The binder covered a mixed surface of strands, loops and short helical stretches on a DUF4304 domain-containing protein from Planctomycetaceae, where aromatic side chains lay among charged and polar ones. The starting design was a three-helix minibinder of 66 residues. All structures and binding outcomes described here came from computational prediction, not experiment.

The target, possibly one domain of a longer protein: MLTQAIQAELKPHGFQRKGANWYLFSETMITVLNLQKSQYGATYFLNLGFWLQQIEHNDFPREYQCHVRTRASSLWPEGSHRPEAGAPRIADLLNIDEYSCDDGKRLEQISQFVAEKLVPVLKAGVTLEGLNQLLAEHDEFQITLAARNALKLPVSD

The starting binder: MNEIEKILLDKYEFVQYTAGDLLSFEENIKVTYKFFNKLLNKRLGITLTLEEFRKLYIEFYKKIHQ

Computed backbone of the complex, before any changes:
Amino acid sequence: MLTQAIQAELKPHGFQRKGANWYLFSETMITVLNLQKSQYGATYFLNLGFWLQQIEHNDFPREYQCHVRTRASSLWPEGSHRPEAGAPRIADLLNIDEYSCDDGKRLEQISQFVAEKLVPVLKAGVTLEGLNQLLAEHDEFQITLAARNALKLPVSD
Amino acid sequence: MNEIEKILLDKYEFVQYTAGDLLSFEENIKVTYKFFNKLLNKRLGITLTLEEFRKLYIEFYKKIHQ
């Protein structure tokens, strides 16, 4: 159900789905969206991974293998795509155990979040220039040493 | 689960999903603390010291591994 809503929004933008992972490719980057189920309940996380093709080859890297990683809750800590309109936080929509709402409304709000927030970021990160801009605008990324070296970033953060 | 614990779960699983087995227990605390405090501050306007966080993390770790 959640994967079907995400797939519907990503497919028109050229993402290739493999299970709970969606991939967008360029000569320089692979952008990965992953829907991760919590080990401790029926709640989910949206992970964004960016794989630098210049470092090593992998046809379909797992999001957790990616050289640059973040999570939707980090990029949008307030969580709502339209807080002024009362749109729920994405973290609540993904928390099946504790957040009660109509299934149709839940999926519609998730689809809007994907279209309005995730797609622009995932598409921006499909180029090195776009990834560098994302890294300059946000400090919530986990970055491997190899990626810091390849992108000429400070090692200590 | 309260809001602070949800933030901790979010960042705990973010770290564990990648490198948790490669890091010592103390390294896991310190890495998780960085992401936790940023989200905690942006969402609730507060922060914890590392020592306050360590106590919270240890209690959380025991709870989820019961």
């Amino acid at each position: 159900m959640l994967t079907q809503a995400i797939q519907a929004e990503l497919k028109p933008h050229g993402f290739q789905r493999k299970g709970a992972n969606w991939y967008l490719f360029s000569e320089t980057m692979i952008t990965v969206l992953n829907l991760q189920k919590s080990q401790y309940g029926a709640t989910y996380f949206l992970n964004l991974g960016f794989w630098l093709q210049q470092i090593e080859h992998n046809d379909f890297p797992r999001e957790y293998q990616c050289h640059v990683r973040t999570r939707a809750s980090s990029l949008w800590p307030e969580g709502s795509h339209r807080p002024e309109a009362g749109a729920p936080r994405i973290a609540d929509l993904l928390n099946i155990d504790e957040y009660s709402c109509d299934d149709g409304k839940r999926l519609e709000q998730i689809s809007q979040f994907v279209a309005e927030k995730l797609v622009p970021v995932l598409k921006a990160g499909v180029t090195l220039e776009g990834l560098n801009q994302l890294l300059a605008e946000h400090d919530e990324f986990q970055i491997t040493l190899a990626a810091r070296n390849a992108l000429k970033l400070p090692v200590s953060d | 689960m309260n809001e602070i614990e949800k933030i901790l779960l979010d960042k705990y699983e973010f770290v564990q999903y990648t490198a948790g087995d490669l890091l010592s227990f103390e390294e896991n605390i310190k890495v998780t603390y960085k992401f936790f405090n940023k989200l905690l501050n942006k969402r609730l306007g507060i922060t914890l010291t590392l020592e306050e966080f360590r106590k919270l993390y240890i209690e959380f770790y025991k709870k989820i591994h019961q």

The binder's first helix lay across the target's Tyr40, Phe45, Arg69 and Arg71. Its second reached Pro77 and the stretch from Asp139 to Gln142, and its third touched Tyr40. Each candidate was built from the current lead, initially this design, and compared with it. Mutations always refer to the binder, and the residues they contact belong to the target.

## Candidate 1: Positions 17 and 18

Tyr17→Arg and Thr18→Trp changed neighbors in the first helix. The tyrosine had hydrogen-bonded to Asn34 and rested against Gln36 and Tyr64, while the threonine had touched Arg69 and hydrogen-bonded to Gln142.

Predicted affinity increased, making this the current lead. Arg17 kept the tyrosine's partners and added a salt bridge to Glu63, and Trp18 lay against Tyr64, Arg69 and Gln142. Either the charge pairing or the broader packing could have helped.

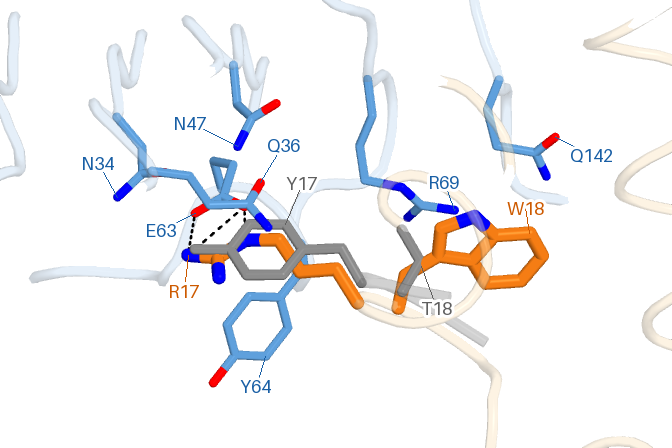
Tyr17→Arg and Thr18→Trp near Glu63, Tyr64 and Arg69, with old side chains in gray, new ones in orange and target residues in blue. The close-ups each come from a single predicted structure, whose polar contacts are dashed; the text follows the consensus of the predictions, so the two can differ.

## Candidate 2: Positions 39, 43 and 46

Leu39→Met and Arg43→Tyr in the second helix came with Ile46→Lys in the following loop. Leu39 had touched Pro77, and Arg43 had hydrogen-bonded to that proline's backbone while lying against the target's Arg89. Ile46 had no steady partner.

The candidate was superior by the score and became the lead. Tyr43 packed against Pro77, Arg89 and Ala91 and hydrogen-bonded to the backbone of Ser73. Met39 only grazed Ser73, and Lys46 found no partner. Replacing a positive charge beside Arg89 with a neutral ring was the likeliest benefit.

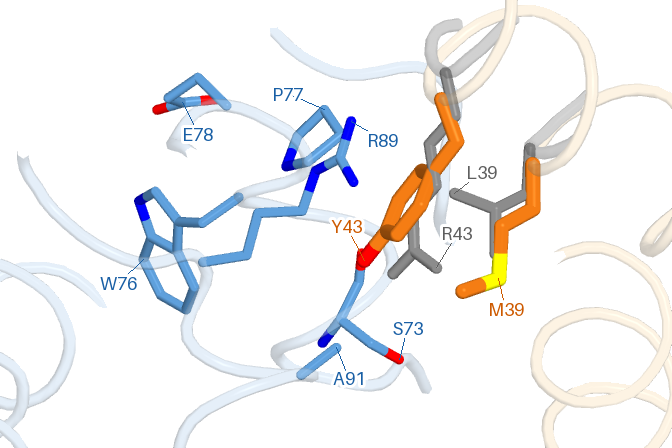
Arg43→Tyr and Leu39→Met beside the target's Ser73, Pro77, Arg89 and Ala91.

## Candidate 3: Positions 34 and 39

Lys34→Leu and Met39→Ile altered second-helix residues that had only brushed Asp157 and Ser73, respectively.

Predicted binding was weaker, and both were dropped. Leu34 made no steady contact, and Ile39 settled against Ser74. The binder's Tyr43 also lost Ser73, Pro77 and Ala91, so the branched isoleucine may have disturbed the seating of that nearby ring.

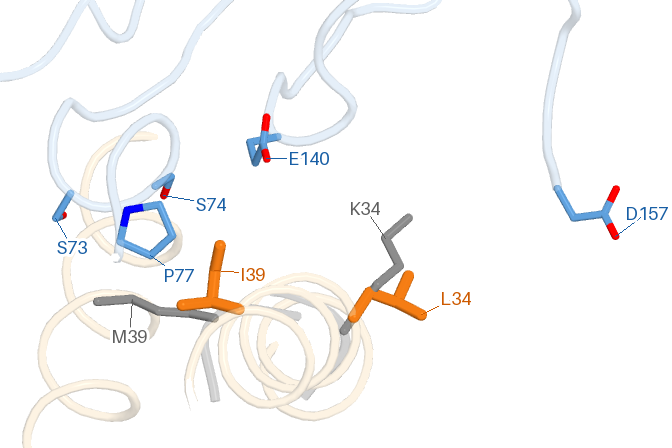
Met39→Ile and Lys34→Leu with the target's Ser73, Ser74, Pro77 and Asp157.

## Candidate 4: Positions 18, 24 and 38

This candidate combined Trp18→Ser, Ser24→Thr and Lys38→Asn. In the current lead, Trp18 leaned on Arg69 and Gln142, Ser24 sat in a loop without a steady partner, and Lys38 touched Asp139 and hydrogen-bonded to its backbone.

Predicted affinity rose, and all three were carried forward. Ser18 touched Tyr64 and hydrogen-bonded to Arg69 and Gln142, Asn38 hydrogen-bonded to Asp139, and Thr24 remained unengaged. The binder's Phe14 gained a backbone hydrogen bond to Arg69, and its Phe35 reached Phe141. Smaller polar side chains may have let the helices settle more snugly.

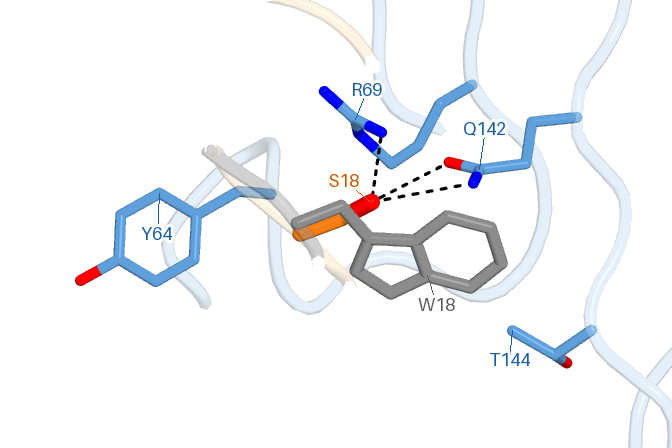
Trp18→Ser among the target's Tyr64, Arg69 and Gln142.

## Candidate 5: Positions 10, 42 and 43

Asp10→Asn neutralized a first-helix residue that had formed a salt bridge with Arg71, hydrogen-bonded to Ser73 and touched Phe45. Lys42→Met removed the partner of Asp139 and Glu140, and Tyr43→Asp replaced the ring against Pro77.

Predicted binding was far weaker, so the lead stood. The model could not place the binder reliably, leaving no contacts to inspect. Lost salt bridges and lost ring packing were both plausible causes.

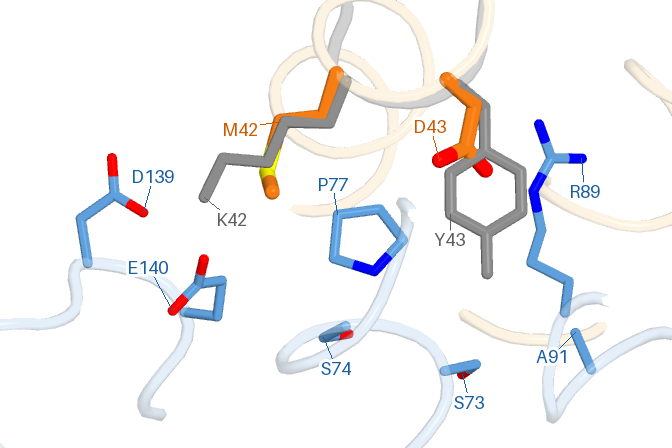
Tyr43→Asp and Lys42→Met overlaid on the lead's pose, near Pro77, Arg89, Asp139 and Glu140.

## Candidate 6: Positions 14, 17 and 64

The mutations were Phe14→Met, Arg17→Lys and Ile64→Tyr. Phe14 had lain across Arg69, Thr70, Arg71 and Gln142, Arg17 had paired with Glu63, and Ile64 had touched Tyr40 from the third helix.

This design was far inferior by the score and was discarded, with no dependable binding arrangement. Methionine lacks a flat ring and lysine lacks arginine's broad hydrogen-bonding tip, but the larger residue at 64 could also have interfered.

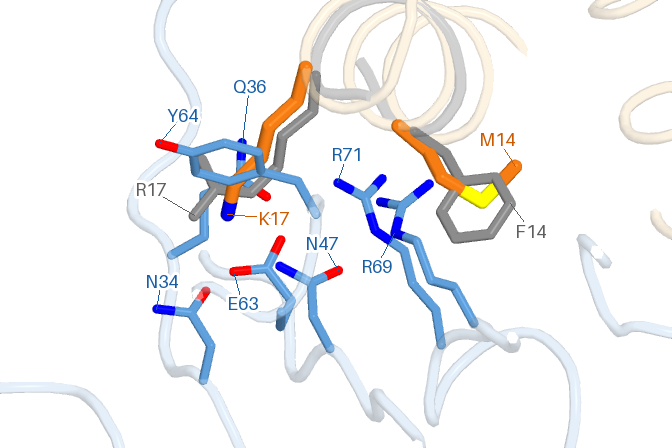
Arg17→Lys and Phe14→Met superimposed on the lead's pose, with Glu63, Tyr64, Arg69 and Arg71.

## Candidate 7: Positions 14 and 43

Phe14→His and Tyr43→His put smaller, more polar rings against the Arg69–Arg71 strand and the Pro77 patch, respectively.

Predicted affinity fell sharply, and neither was kept. His14 touched Arg71 and hydrogen-bonded to Gln142 but lost Arg69 and Thr70. His43 hydrogen-bonded to Arg89 and the Pro77 backbone, giving up Ser73 and Ala91. The binder's Ser18 also lost its bond to Arg69. The new hydrogen bonds apparently did not make up for these losses.

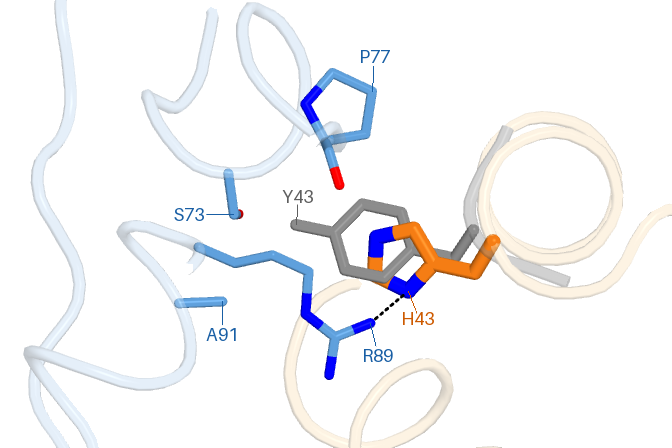
Tyr43→His beside the target's Ser73, Pro77, Arg89 and Ala91.

## Candidate 8: Positions 14 and 35

Phe14→Tyr added a hydroxyl to the ring lying on the Arg69–Arg71 strand, while Phe35→Asn removed a ring that had rested on Phe141 and Gln142.

Predicted binding was about the same, so the lead was retained. Tyr14 still covered Thr70, Arg71 and Gln142 and hydrogen-bonded to the Arg69 backbone. Both new residues hydrogen-bonded to Gln142, perhaps offsetting the packing lost at binder positions 18 and 35.

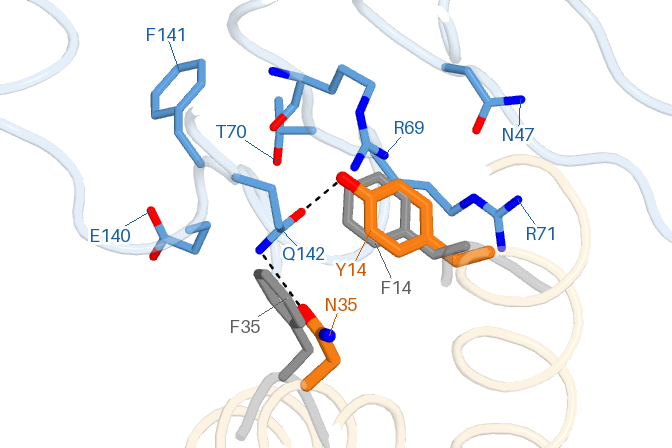
Phe14→Tyr and Phe35→Asn around the target's Arg69, Arg71, Phe141 and Gln142.

## Candidate 9: Positions 6 and 9

Early in the first helix, Lys6→Thr removed a salt bridge to Glu98, and Leu9→Ile reshaped a side chain touching Tyr40.

The score was essentially unchanged, and the mutations were not adopted. Thr6 had no steady partner, Ile9 still met Tyr40, and the binder's Phe60 joined it there. The Glu98 bridge seemed dispensable, at least alongside this extra packing.

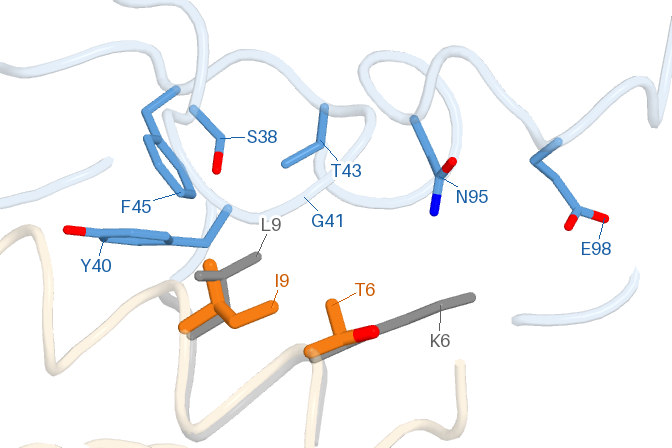
Leu9→Ile and Lys6→Thr with the target's Tyr40, Phe45 and Glu98.

## Candidate 10: Positions 9, 10 and 13

Leu9→Phe enlarged the residue against Tyr40, and Asp10→Thr removed the charge facing Arg71. Glu13→Ile replaced a residue that had hydrogen-bonded to the target's Ser38 and Gln39 backbone while packing against Tyr40 and Phe45.

Predicted affinity decreased greatly, and the candidate was set aside. No trustworthy pose emerged. Stripping both carboxylates probably cost the helix important polar attachments, though the phenylalanine may have contributed.

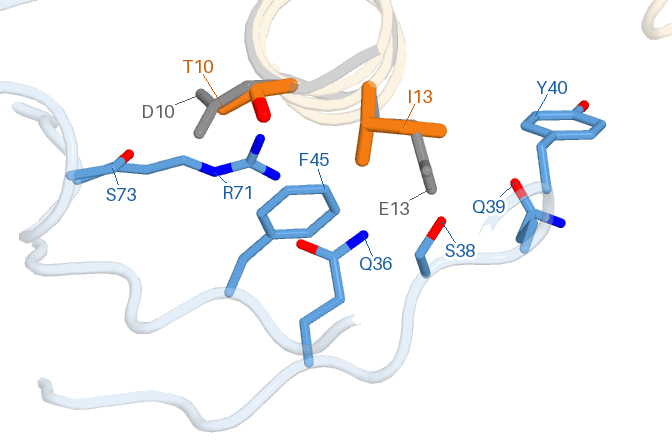
Glu13→Ile and Asp10→Thr laid onto the lead's pose, near the target's Ser38, Gln39, Arg71 and Ser73.

## Candidate 11: Positions 9, 10 and 18

Leu9→Gln made a Tyr40 contact polar, Asp10→Glu lengthened the partner of Arg71, and Ser18→Tyr replaced the serine bonded to Arg69 and Gln142.

By the score, the result was much inferior and went no further. The binder's placement was uncertain. Bulk at 18 was an incomplete explanation, since tryptophan had fitted there earlier. Position 10 may have needed aspartate's short reach as well as its charge.

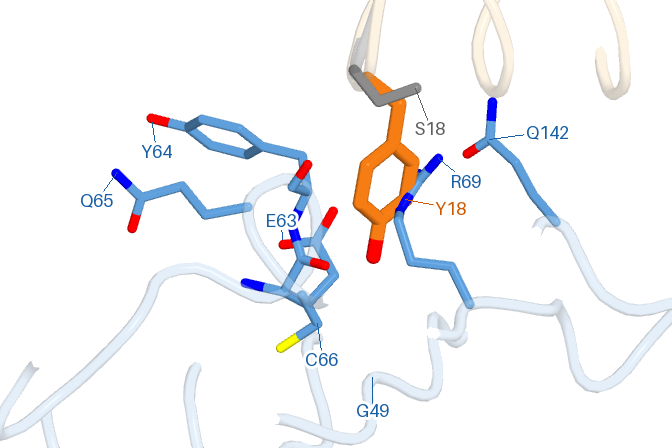
Ser18→Tyr overlaid on the lead's pose, among Glu63, Tyr64, Arg69 and Gln142.

## Candidate 12: Positions 11, 12 and 43

Lys11→Glu reversed the charge of a residue hydrogen-bonded to Ser74. Tyr12→Gly removed a ring from Tyr40, and Tyr43→Ile took another from Pro77, Arg89 and Ala91.

The lead stayed, as predicted binding became much weaker. Glu11 only skimmed Arg71 and Ser74, and Gly12 made no steady contact. Ile43 kept Pro77 and gained a backbone hydrogen bond to His81, but lost the tyrosine's other partners. Reduced packing probably hurt, and glycine may also have loosened the helix.

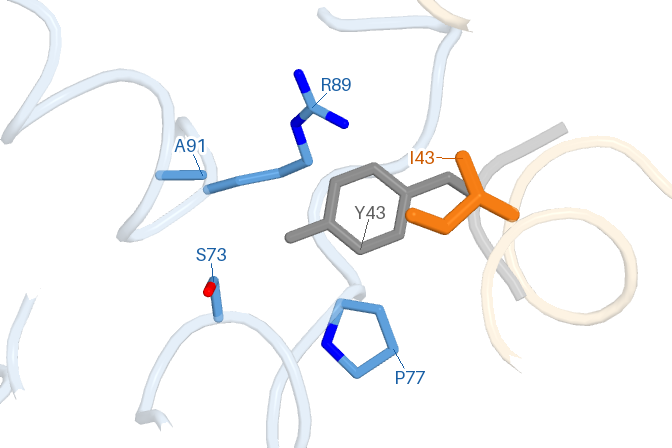
Tyr43→Ile with the target's Ser73, Pro77, Arg89 and Ala91.

## Candidate 13: Positions 10 and 43

Asp10→Ala removed the carboxylate facing Arg71 and Ser73. Tyr43→Phe kept the ring against Pro77 but removed its hydroxyl, the likely link to the Ser73 backbone.

A large drop in predicted affinity followed, and the pair was rejected. The model found no convincing arrangement. Both residues had held Ser73, so losing those links together may have released this part of the interface.

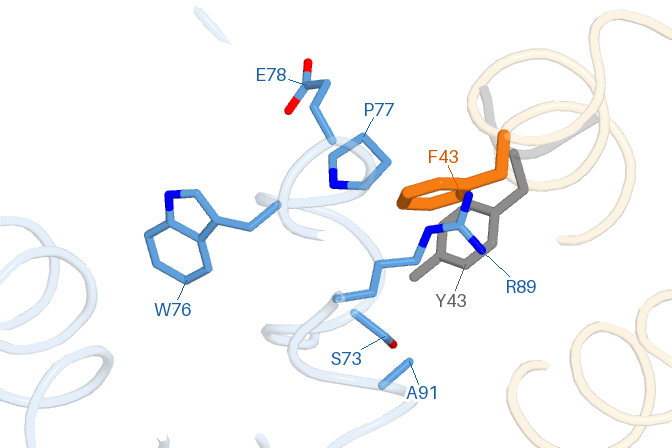
Tyr43→Phe superimposed on the lead's pose, beside Ser73, Pro77 and Arg89.

## Candidate 14: Positions 14, 17 and 18

Phe14→Asp, Arg17→Gln and Ser18→Val changed the cluster that had covered the target's Glu63, Tyr64, Arg69 and Gln142.

The candidate was inferior by the score and was not kept. Asp14 formed a salt bridge with Arg69, touched Arg71 and hydrogen-bonded to Gln142. Gln17 retained only Tyr64, and Val18 only Arg69. The new charge pair may have partly cushioned the loss of the ring and its neighbors' polar contacts.

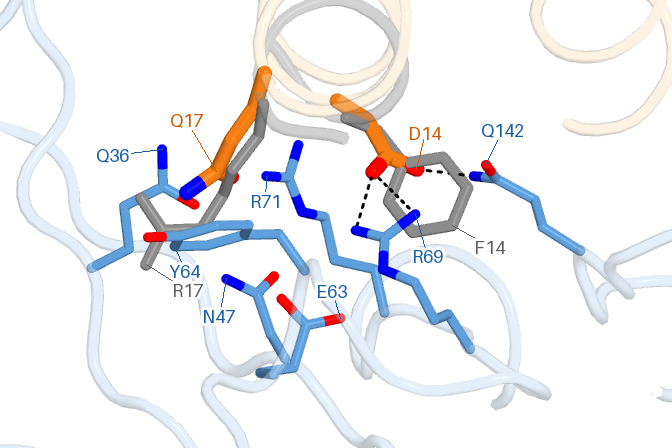
Arg17→Gln and Phe14→Asp near the target's Glu63, Tyr64, Arg69 and Arg71.

## Candidate 15: Positions 3, 10 and 42

Glu3→Pro, Asp10→Ala and Lys42→Gly each removed a salt-bridging residue, paired respectively with Arg89, with Arg71, and with Asp139 and Glu140.

Predicted binding weakened severely, leaving the lead unchanged. There was no reliable pose to examine. Beyond the missing charges, proline and glycine could have destabilized their helices.

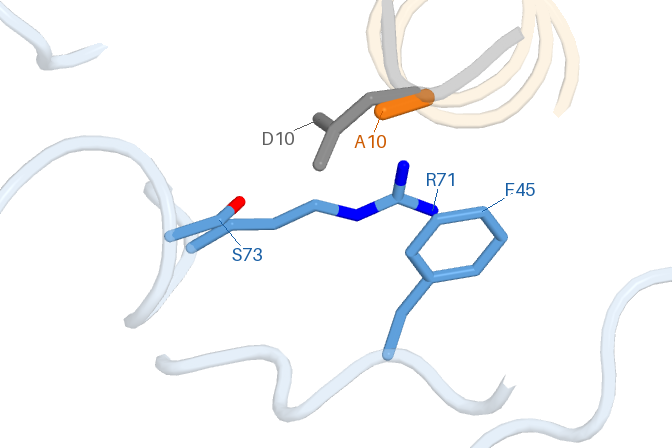
Asp10→Ala laid onto the lead's pose, with Phe45, Arg71 and Ser73.

## Candidate 16: Positions 3, 13 and 64

Glu3→Lys reversed the charge facing Arg89. Glu13→Ala trimmed the side chain that had gripped the target's Ser38–Tyr40 loop, and Ile64→Arg put a charge against Tyr40.

This combination was far inferior by the score and was dropped. The binder could not be placed with confidence. Repulsion from Arg89 or a weakened hold on the loop could have been responsible.

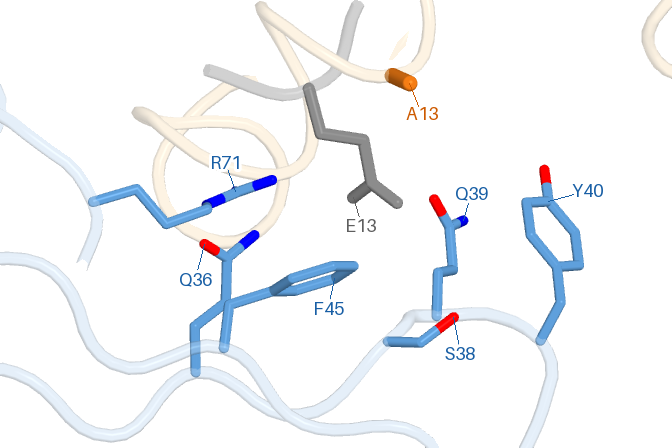
Glu13→Ala beside the target's Ser38, Gln39, Tyr40 and Phe45.

## Candidate 17: Positions 17, 35 and 43

Arg17→Ser shortened the residue reaching Asn34 and Glu63. Phe35→Leu and Tyr43→Lys replaced the rings against Phe141 and Pro77, respectively.

Predicted affinity was much lower, and the lead held. Ser17 hydrogen-bonded to Arg69 but lost the arginine's partners, and Leu35 touched only Gln142. Lys43 kept Pro77 while returning a positive charge to Arg89's vicinity. Lost contacts and repulsion probably acted together.

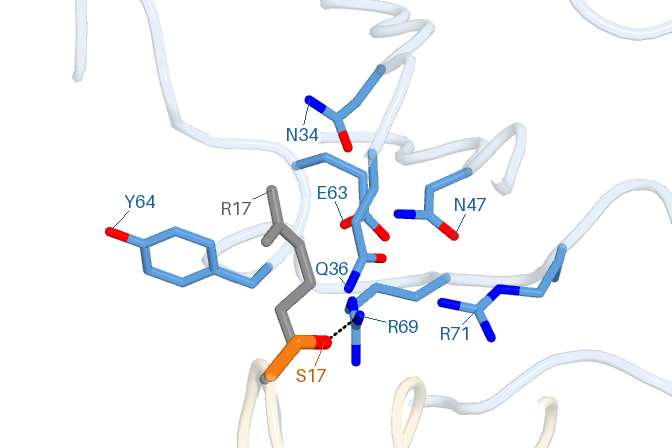
Arg17→Ser among the target's Asn34, Glu63, Tyr64 and Arg69.

## Candidate 18: Positions 9, 11 and 64

Leu9→Arg and Ile64→Val changed residues resting on Tyr40, and Lys11→Tyr replaced the lysine hydrogen-bonded to Ser74.

Predicted binding was weaker, so none was carried forward. Arg9 and Val64 still touched Tyr40, while Tyr11 lay against Arg71 and hydrogen-bonded to Ser73 and Ser74. However, the binder's Asp10 lost its Arg71 salt bridge and Ser73 hydrogen bond, and its Asn38 lost the bond to Asp139. The tyrosine may have crowded the aspartate away from its partners.

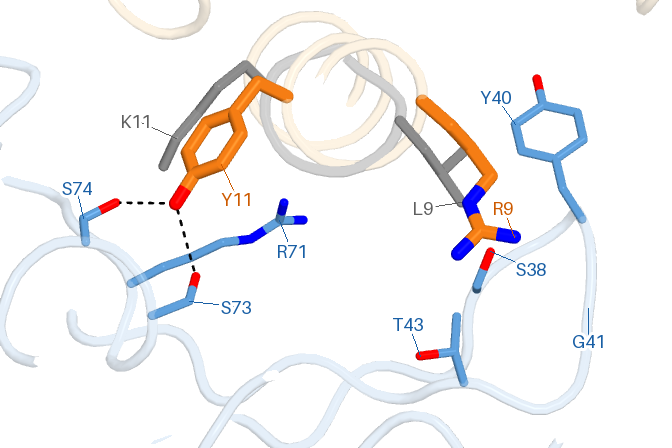
Leu9→Arg and Lys11→Tyr with the target's Tyr40, Arg71, Ser73 and Ser74.

## What the predictions favored

Candidate 4 was the best design overall, far superior to the start by the score and with a confidently predicted interface. It carried Tyr17→Arg, Thr18→Ser, Ser24→Thr, Lys38→Asn, Leu39→Met, Arg43→Tyr and Ile46→Lys.

Its sequence: MNEIEKILLDKYEFVQRSAGDLLTFEENIKVTYKFFNNMLNKYLGKTLTLEEFRKLYIEFYKKIHQ

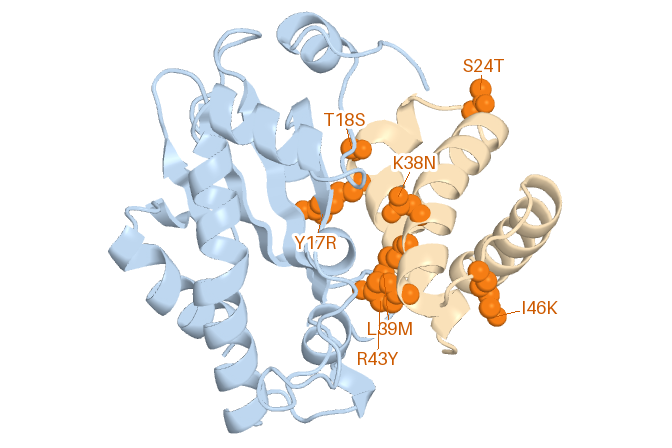
The final complex, with the target in pale blue, the binder in pale orange and side chains that differ from the start as orange spheres.

Because mutations always came in groups, the preferences at individual positions remained inferences. In the first helix, the predictions favored a short acid, Asp10, against the target's Arg71 and Ser73, and Glu13 against its Ser38–Tyr40 loop. Every candidate that replaced either lost a dependable pose. They also favored phenylalanine or tyrosine at 14 over the Arg69–Arg71 strand, arginine at 17 to reach Asn34 and Glu63, and a small hydrogen-bonding residue at 18 by Arg69 and Gln142.

In the second helix, the favored arrangement had Tyr43 covering Pro77 and bonding to the Ser73 backbone, with Lys42 and Asn38 meeting the acidic patch at Asp139 and Glu140. Binder positions 9, 12 and 64 supplied nonpolar packing around Tyr40, while 6 and 35 appeared more forgiving.

The predictions argued against placing positive charge beside the target's Arg89, shrinking the binder's rings at 14 and 43, or adding contacts at the expense of Asp10's hold on Arg71 and Ser73.